The target is the nitrate reductase delta subunit from Eggerthellaceae.

Target sequence: MIDGQNDTIVIGLQACAPVFATGSIDDAAEAGEEGSCCNGFQVDWLSEDVRRLLAAHGFTAPDPVDSVARRMVEREVLTPGMPLAAMPVESLYKPWTSLPGSQFGGARGLYLGDAARHVQALYEALKVEIPKRFAAMPDHLSLLCELLALYMEAGNKEAARLLAQDHFDWLDAYDAALDERAERAASASAFDEEERAALARGIGQVRAYVALLGELARHAGQGAPTPNEAKTAPTREERKEAK

Starting minibinder sequence: SSPEAQELLAQQKAVFKVAVDDPEMRQLLIDLFTLIAEYFQNLIDEVPSPKKGERKAALEELKELIEELKKTGDKKVLVKILEKKLEISDSLAN

Predicted complex (target, then binder):
Amino acid sequence: MIDGQNDTIVIGLQACAPVFATGSIDDAAEAGEEGSCCNGFQVDWLSEDVRRLLAAHGFTAPDPVDSVARRMVEREVLTPGMPLAAMPVESLYKPWTSLPGSQFGGARGLYLGDAARHVQALYEALKVEIPKRFAAMPDHLSLLCELLALYMEAGNKEAARLLAQDHFDWLDAYDAALDERAERAASASAFDEEERAALARGIGQVRAYVALLGELARHAGQGAPTPNEAKTAPTREERKEAK
Amino acid sequence: SSPEAQELLAQQKAVFKVAVDDPEMRQLLIDLFTLIAEYFQNLIDEVPSPKKGERKAALEELKELIEELKKTGDKKVLVKILEKKLEISDSLAN
């Protein structure tokens, strides 16, 4: 009954995963009541039951957003290559390589860095196929959320903790990027006032989910193993392979 | 385009020219560019604009360059892909 924090984290991660992908309005839990004048319908990734579960375990559930704001943020911020894009892809927020002496270790904002190669190796070791739309972005936050949830559902708390440590440590940088994009959008002459307001609402919702995700990841894999779990905890060699 | 976009383009050119020599990385780059082209296609089709025709033409050029990279692995083609991608994104921002 009360041992539901682990289940709550899994449910929260699964709800966060579609938020960071385009075309995900169709995957929303429910369109809420008409909540904004002239702004279409409400988009909500969290059912009422999920909201209560998150609150009961001390997590802050983001508010729904209107469909106009969501379409704007998907188009301008979550679409690769766009001038305001802040793609939720880990490699973009880390040095491209940690290889000593490499002239590219200072490079930032590039796809397919060390993080992407590491996570690709994890999927291969687990024999998990990723959707084609993410094939070039194995370190996309939607995929990382699903992988973290998978480790937690399997009871592999050490792999979950290591994944959270190693591959969810860039969310503050992502939030800062989203904030910077909101500032640029607010003064962009390419948008009228309604579009600027919609972008601000849409970016705001993504940032709220980044905050929720940060709290979920921080708690992932926490808790003492049972005596049997301690006996089967991954060895040091297994942890190196999981990285 | 902005100075930030030009700096990113220069970094992309420098890093991806080396990466494209590795066949596995080359295929991932092709997949990335193909995905970006698909996103651009959807935006061009959905957004009303007097520039729709020229955007579609630029996108077809991008798609042809991606196929050329797939066939040849030519670094000059890679550079053209990166430049065409920036051209299309700048157009879509207006």

All structures and binding outcomes here are computed predictions, not measurements.

Trial 1 makes the binder mutations Glu24→Leu + Leu35→Glu, both in helix 2. Glu24 has no stable partner, while Leu35 rests against the target's Arg133 and Met137. Predicted affinity is far lower than for the starting design, which remains the incumbent, the best design so far. The model cannot place the variant reliably, but a carboxylate may be a poor substitute for nonpolar packing, even near an arginine.

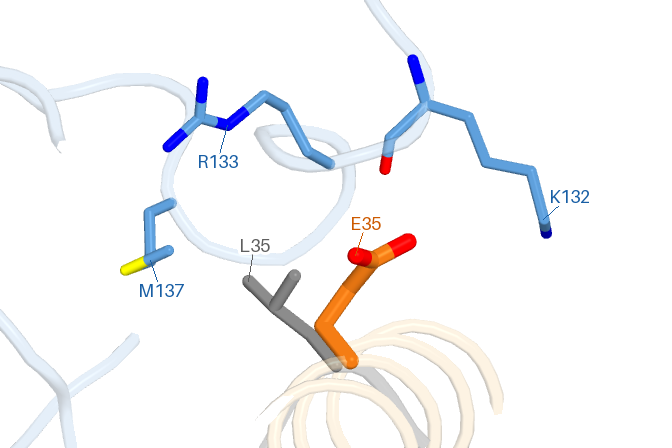
Leu35→Glu, with the old side chain gray, the new one orange, and target residues Lys132, Arg133 and Met137 blue. These views use one predicted model apiece and draw its polar contacts as dashes; a bond that most other predictions lack is treated as absent in the text.

Trial 2 tries Leu32→Trp + Val47→Gln. Leu32, in helix 2, lies against target Tyr111 and Ala136, and the loop residue Val47 grazes target Arg75. The calculation strongly disfavors the pair and finds no convincing binding arrangement. Tryptophan may be too large for the space that leucine fills.

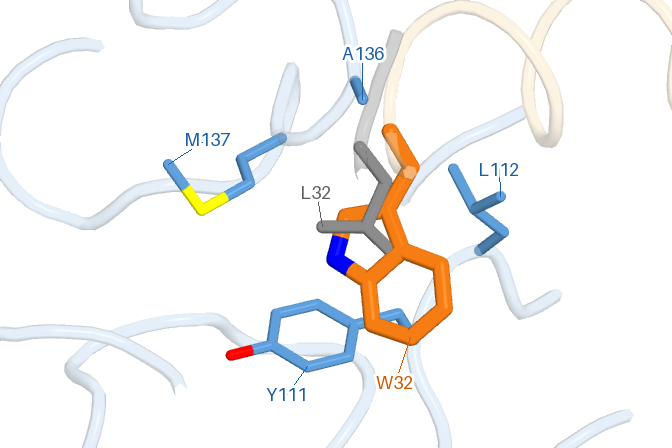
Leu32→Trp beside target Tyr111, Leu112, Ala136 and Met137.

Trial 3 combines Ala14→Phe + Met25→Leu. Ala14, in helix 1, brushes target Phe104, while Met25, in helix 2, meets target Leu112 and Arg117. This variant is predicted to bind far more weakly, and its placement is uncertain. Branched leucine might fit less well than flexible methionine, or the added ring might crowd the interface.

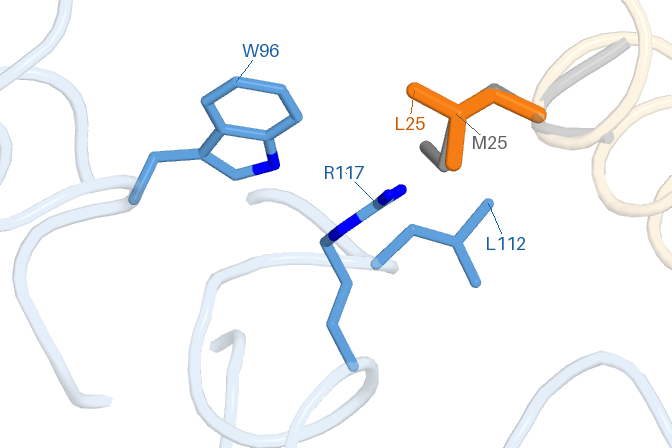
Met25→Leu with target Trp96, Leu112 and Arg117.

Trial 4 introduces Val15→Leu + Asp31→Glu. In helix 1, Val15 nestles among target Trp96, Phe104 and Leu110; in helix 2, Asp31 just reaches target Ala136. By the model, the variant is much less likely to bind. No dependable contacts emerge, but valine's niche may be too snug for even one more carbon.

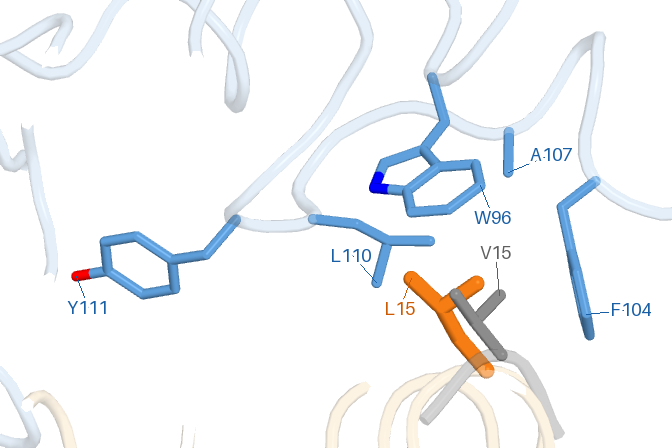
Val15→Leu among target Trp96, Phe104, Ala107, Leu110 and Tyr111.

Trial 5 tests Asp22→Thr + Leu28→Phe. Asp22 sits in a loop with no lasting target contact, and Leu28, in helix 2, leans on target Leu112. Predicted affinity falls sharply, leaving no trustworthy picture of the complex. The ring could be too bulky, or losing aspartate could unsettle the turn between the helices.

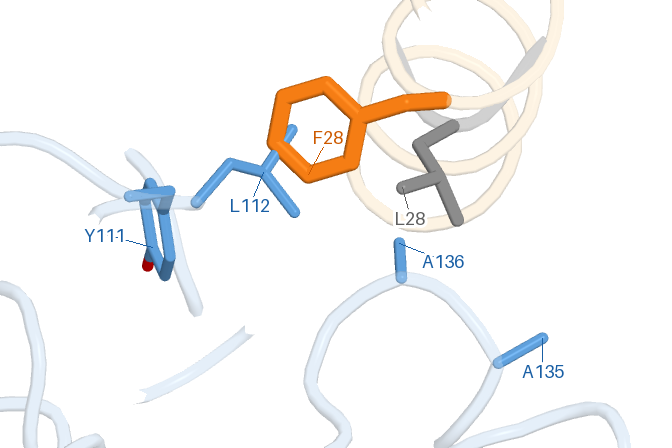
Leu28→Phe near target Tyr111, Leu112, Ala135 and Ala136.

Trial 6 alters helix 1 with Leu8→His + Phe16→Asn. Leu8 skims the target's Arg108, Gly109 and Leu110, and Phe16 lightly touches its Trp96 and Tyr111. The variant is disfavored by the calculation, and its docking is unresolved. Both replacements are more polar, so even light hydrophobic contacts may be worth keeping.

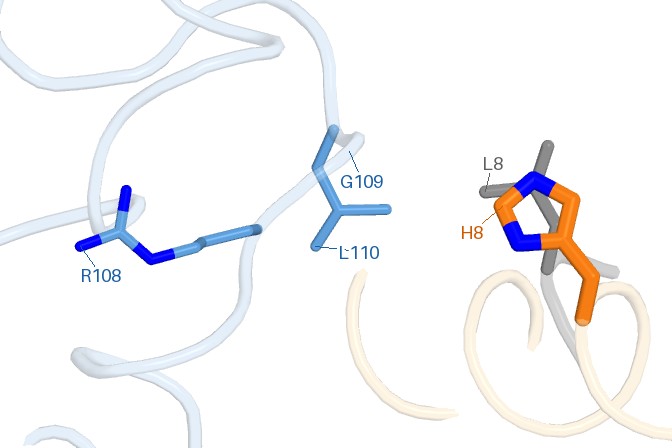
Leu8→His alongside target Arg108, Gly109 and Leu110.

Trial 7 makes Phe16→Ile + Leu43→Val. Phe16 has its marginal contacts with target Trp96 and Tyr111, while Leu43, late in helix 2, presses on target Arg75 and Met82. Binding is predicted to be much weaker, with no reliable geometry. These smaller, beta-branched side chains may fall short of their partners or suit the helices less well.

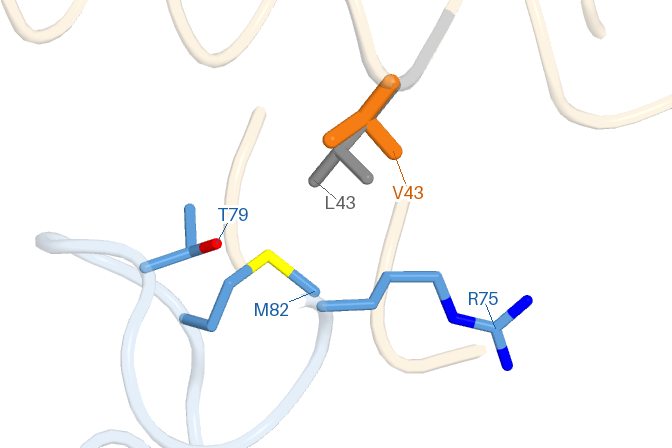
Leu43→Val with target Arg75, Thr79 and Met82.

Trial 8 changes neighbors in helix 2, Tyr39→Arg + Phe40→Asp. Tyr39 hydrogen-bonds to target Thr22 and lies against target Thr79 and Pro80; Phe40 grazes the same proline. The model rates the variant far less likely to bind and cannot settle its position. Two charges probably suit this uncharged patch poorly.

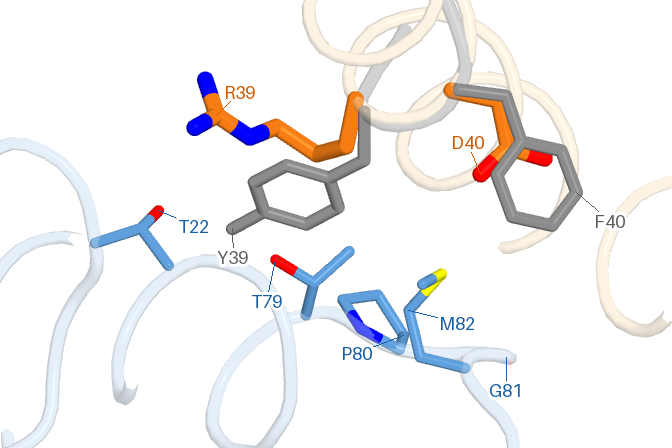
Tyr39→Arg + Phe40→Asp near target Thr22, Thr79, Pro80, Gly81 and Met82.

Trial 9 applies Ala14→Lys + Phe16→Tyr, still to the starting design. Both old residues make only glancing contact, Ala14 with target Phe104 and Phe16 with target Trp96 and Tyr111. Predicted affinity is far higher, and the variant becomes the incumbent. Lys14 now lies against target Phe104, and Tyr16 hydrogen-bonds to the backbone of target Tyr111. Tyrosine plausibly helps by keeping the ring while adding a polar anchor, and lysine's long chain offers more packing surface than alanine, though this trial cannot separate their effects.

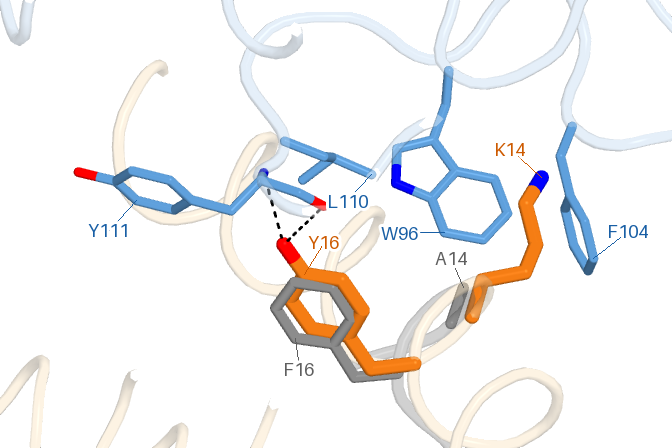
Ala14→Lys + Phe16→Tyr with target Trp96, Phe104, Leu110 and Tyr111.

Trial 10 tries Lys14→Glu + Glu24→Gln. Lys14 rests on target Phe104, and Glu24 lacks a consistent partner. Predicted affinity is about the same, so the incumbent stays. Glu14 hardly reaches target Phe104, while binder Leu8 gains contact with target Gly109. Tolerance of this charge reversal suggests that Tyr16 supplied more of the preceding gain, although the other changes could be compensating.

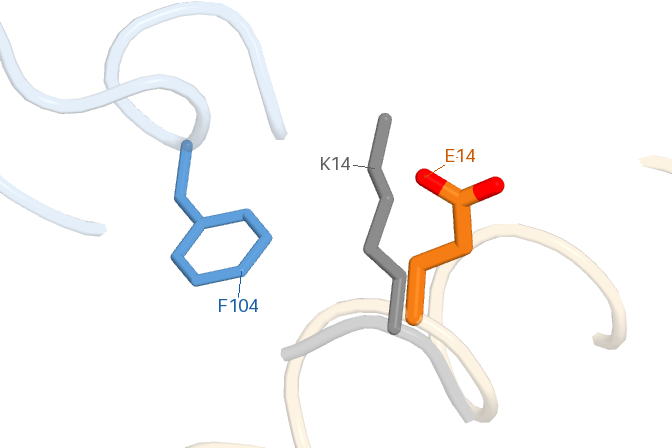
Lys14→Glu beside target Phe104.

Trial 11 pairs Gln12→Phe + Leu29→Val. Gln12, in helix 1, sits against target Leu110, and Leu29, in helix 2, against target Leu112. The calculation heavily disfavors the result and yields no credible complex. Both new residues are hydrophobic, so shape may be the problem: too much bulk at 12 or too little reach at 29.

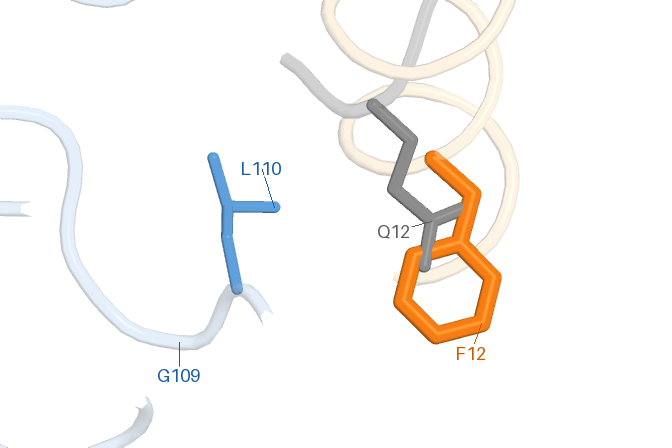
Gln12→Phe next to target Gly109 and Leu110.

Trial 12 makes Tyr16→Leu + Ser89→Trp. Both old side chains hydrogen-bond to the target's backbone, Tyr16 at Tyr111 and Ser89, from helix 4, at Gly81. The variant is predicted to bind much more weakly, in no well-defined orientation. Losing both hydroxyls is a likely cause, perhaps compounded by tryptophan's size.

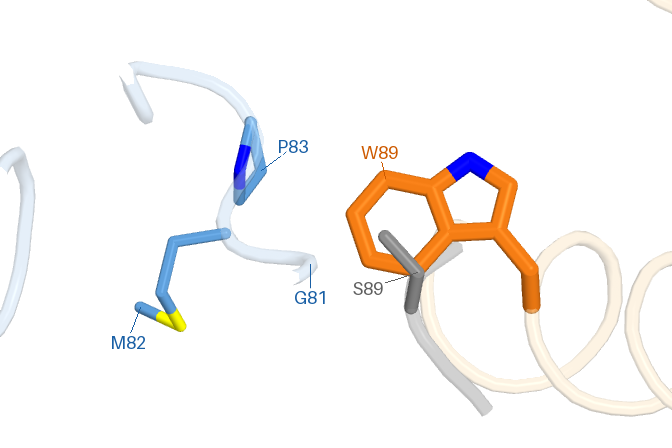
Ser89→Trp by target Gly81, Met82 and Pro83.

Trial 13 tests Glu38→Asp + Tyr39→Gly in helix 2. Glu38 brushes target Lys132, while Tyr39 contacts target Thr22, Thr79 and Pro80, hydrogen-bonding to the first. This design is predicted to bind far more tightly, and both mutations pass into the new incumbent. Asp38 has no persistent contact, and Gly39 only skims target Thr79 and Met82. Elsewhere, binder Lys14 gains a hydrogen bond to the backbone of target Gln103, and binder Leu8 and Ile36 settle against target Gly109 and Gly81, respectively. The local contacts do not explain the gain, especially as glycine usually destabilizes helices. Removing the ring may let the whole binder seat better.

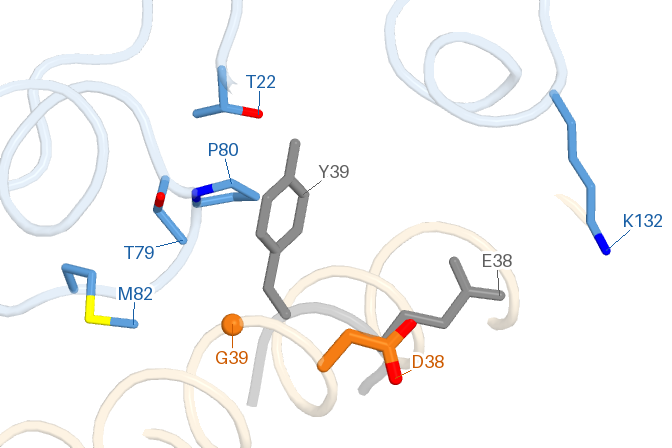
Glu38→Asp + Tyr39→Gly with target Thr22, Thr79, Pro80, Met82 and Lys132.

Trial 14 introduces Leu35→Phe + Ala93→Val. Leu35 now only grazes target Pro80, Arg133 and Met137, and Ala93, in helix 4, rests on target Pro83. Predicted affinity is lower. Yet Phe35 packs against all three of leucine's neighbors, Val93 keeps alanine's partner, and binder Leu92 gains target Met82. The added contacts do not account for the loss; the extra bulk may carry a cost in strain.

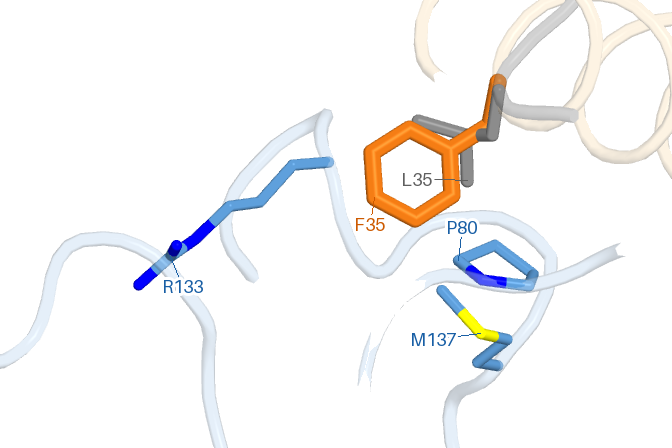
Leu35→Phe among target Pro80, Arg133 and Met137.

Trial 15 combines Ile36→Phe + Gly39→Lys in helix 2. Ile36 lies on target Pro80 and Gly81, and Gly39 has faint contact with target Thr79 and Met82. By the model, binding is far less likely. Phe36 meets target Pro80 and Tyr111, while Lys39 touches that proline and hydrogen-bonds to target Thr22. Binder Ala19 and Leu32 gain target Trp96 and Ala136, but binder Lys14 loses its hydrogen bond, and binder Phe40 and Leu92 lose their packing with target Met82 and Pro83. The larger side chains seem to shift the binder at the expense of other contacts.

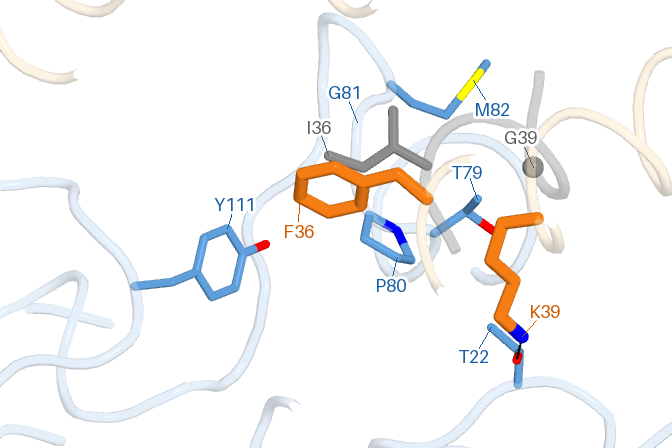
Ile36→Phe + Gly39→Lys with target Thr22, Thr79, Pro80, Gly81, Met82 and Tyr111.

Trial 16 makes Lys14→Arg + Val18→Gly in helix 1. Both old residues lean on target Phe104, and Lys14 also bonds to the backbone of target Gln103. The calculation shows no real preference, so the incumbent is kept. Arg14 retains the hydrogen bond, but neither new residue keeps the packing, which suggests that these contacts with the target's ring are dispensable.

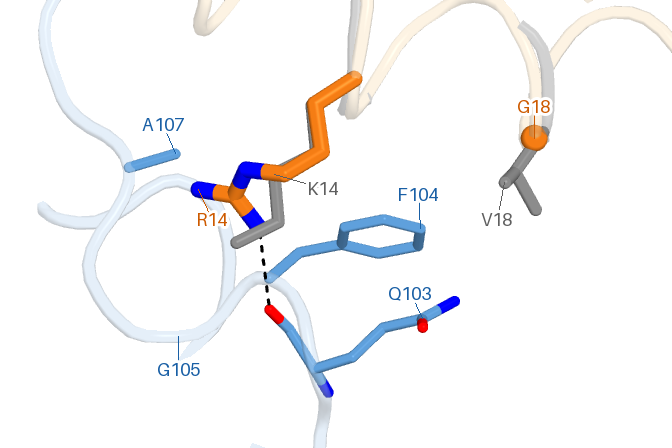
Lys14→Arg + Val18→Gly near target Gln103, Phe104, Gly105 and Ala107.

The best design overall comes from trial 13. It carries Ala14→Lys + Phe16→Tyr + Glu38→Asp + Tyr39→Gly and is predicted to bind far more tightly than the start, with a confidently modelled interface.

Final sequence: SSPEAQELLAQQKKVYKVAVDDPEMRQLLIDLFTLIADGFQNLIDEVPSPKKGERKAALEELKELIEELKKTGDKKVLVKILEKKLEISDSLAN

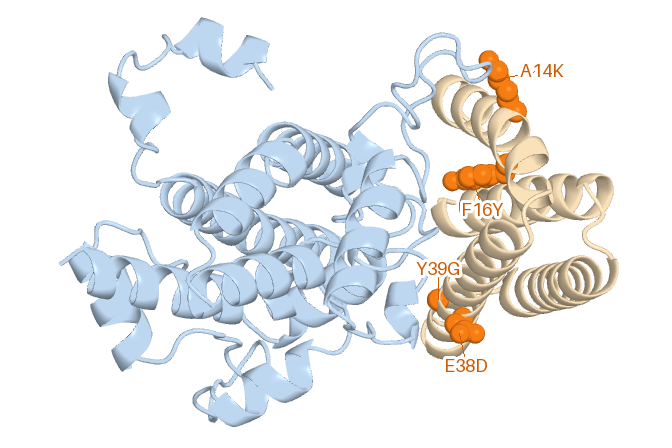
The final complex, with the target pale blue, the binder pale orange, and side chains that differ from the start as orange spheres.

The predictions favor a binder that fits closely against two stretches of target loop. For the first, from Trp96 to Leu112, the binder offers a compact Val15, a flexible Met25 and leucines at 28, 29 and 32, with Leu8 and Gln12 packing alongside. Binder Gln11, Lys14 and Tyr16 add hydrogen bonds to the target's backbone. Position 16 appears to want a ring with a hydroxyl, whereas 14 accepts long side chains of either charge and 18 can do without one.

Against the second stretch, target Pro80 to Pro83, the favored binder has hydrophobic Ile36, Phe40, Leu43 and Leu92, a small Ala93, and Ser89 as a backbone hydrogen-bond partner. Nearby, binder Glu46 forms a salt bridge with target Arg75. At binder position 39, leaving room with glycine seems preferable to reaching target Thr22.

Because the mutations come in pairs, each single-position preference is an inference. Taken together, the predictions favor keeping the binder's hydroxyls at 16 and 89, and avoiding extra bulk at 15, 28, 32, 35 and 36, shorter side chains at 29 and 43, and charges at 35, 39 and 40.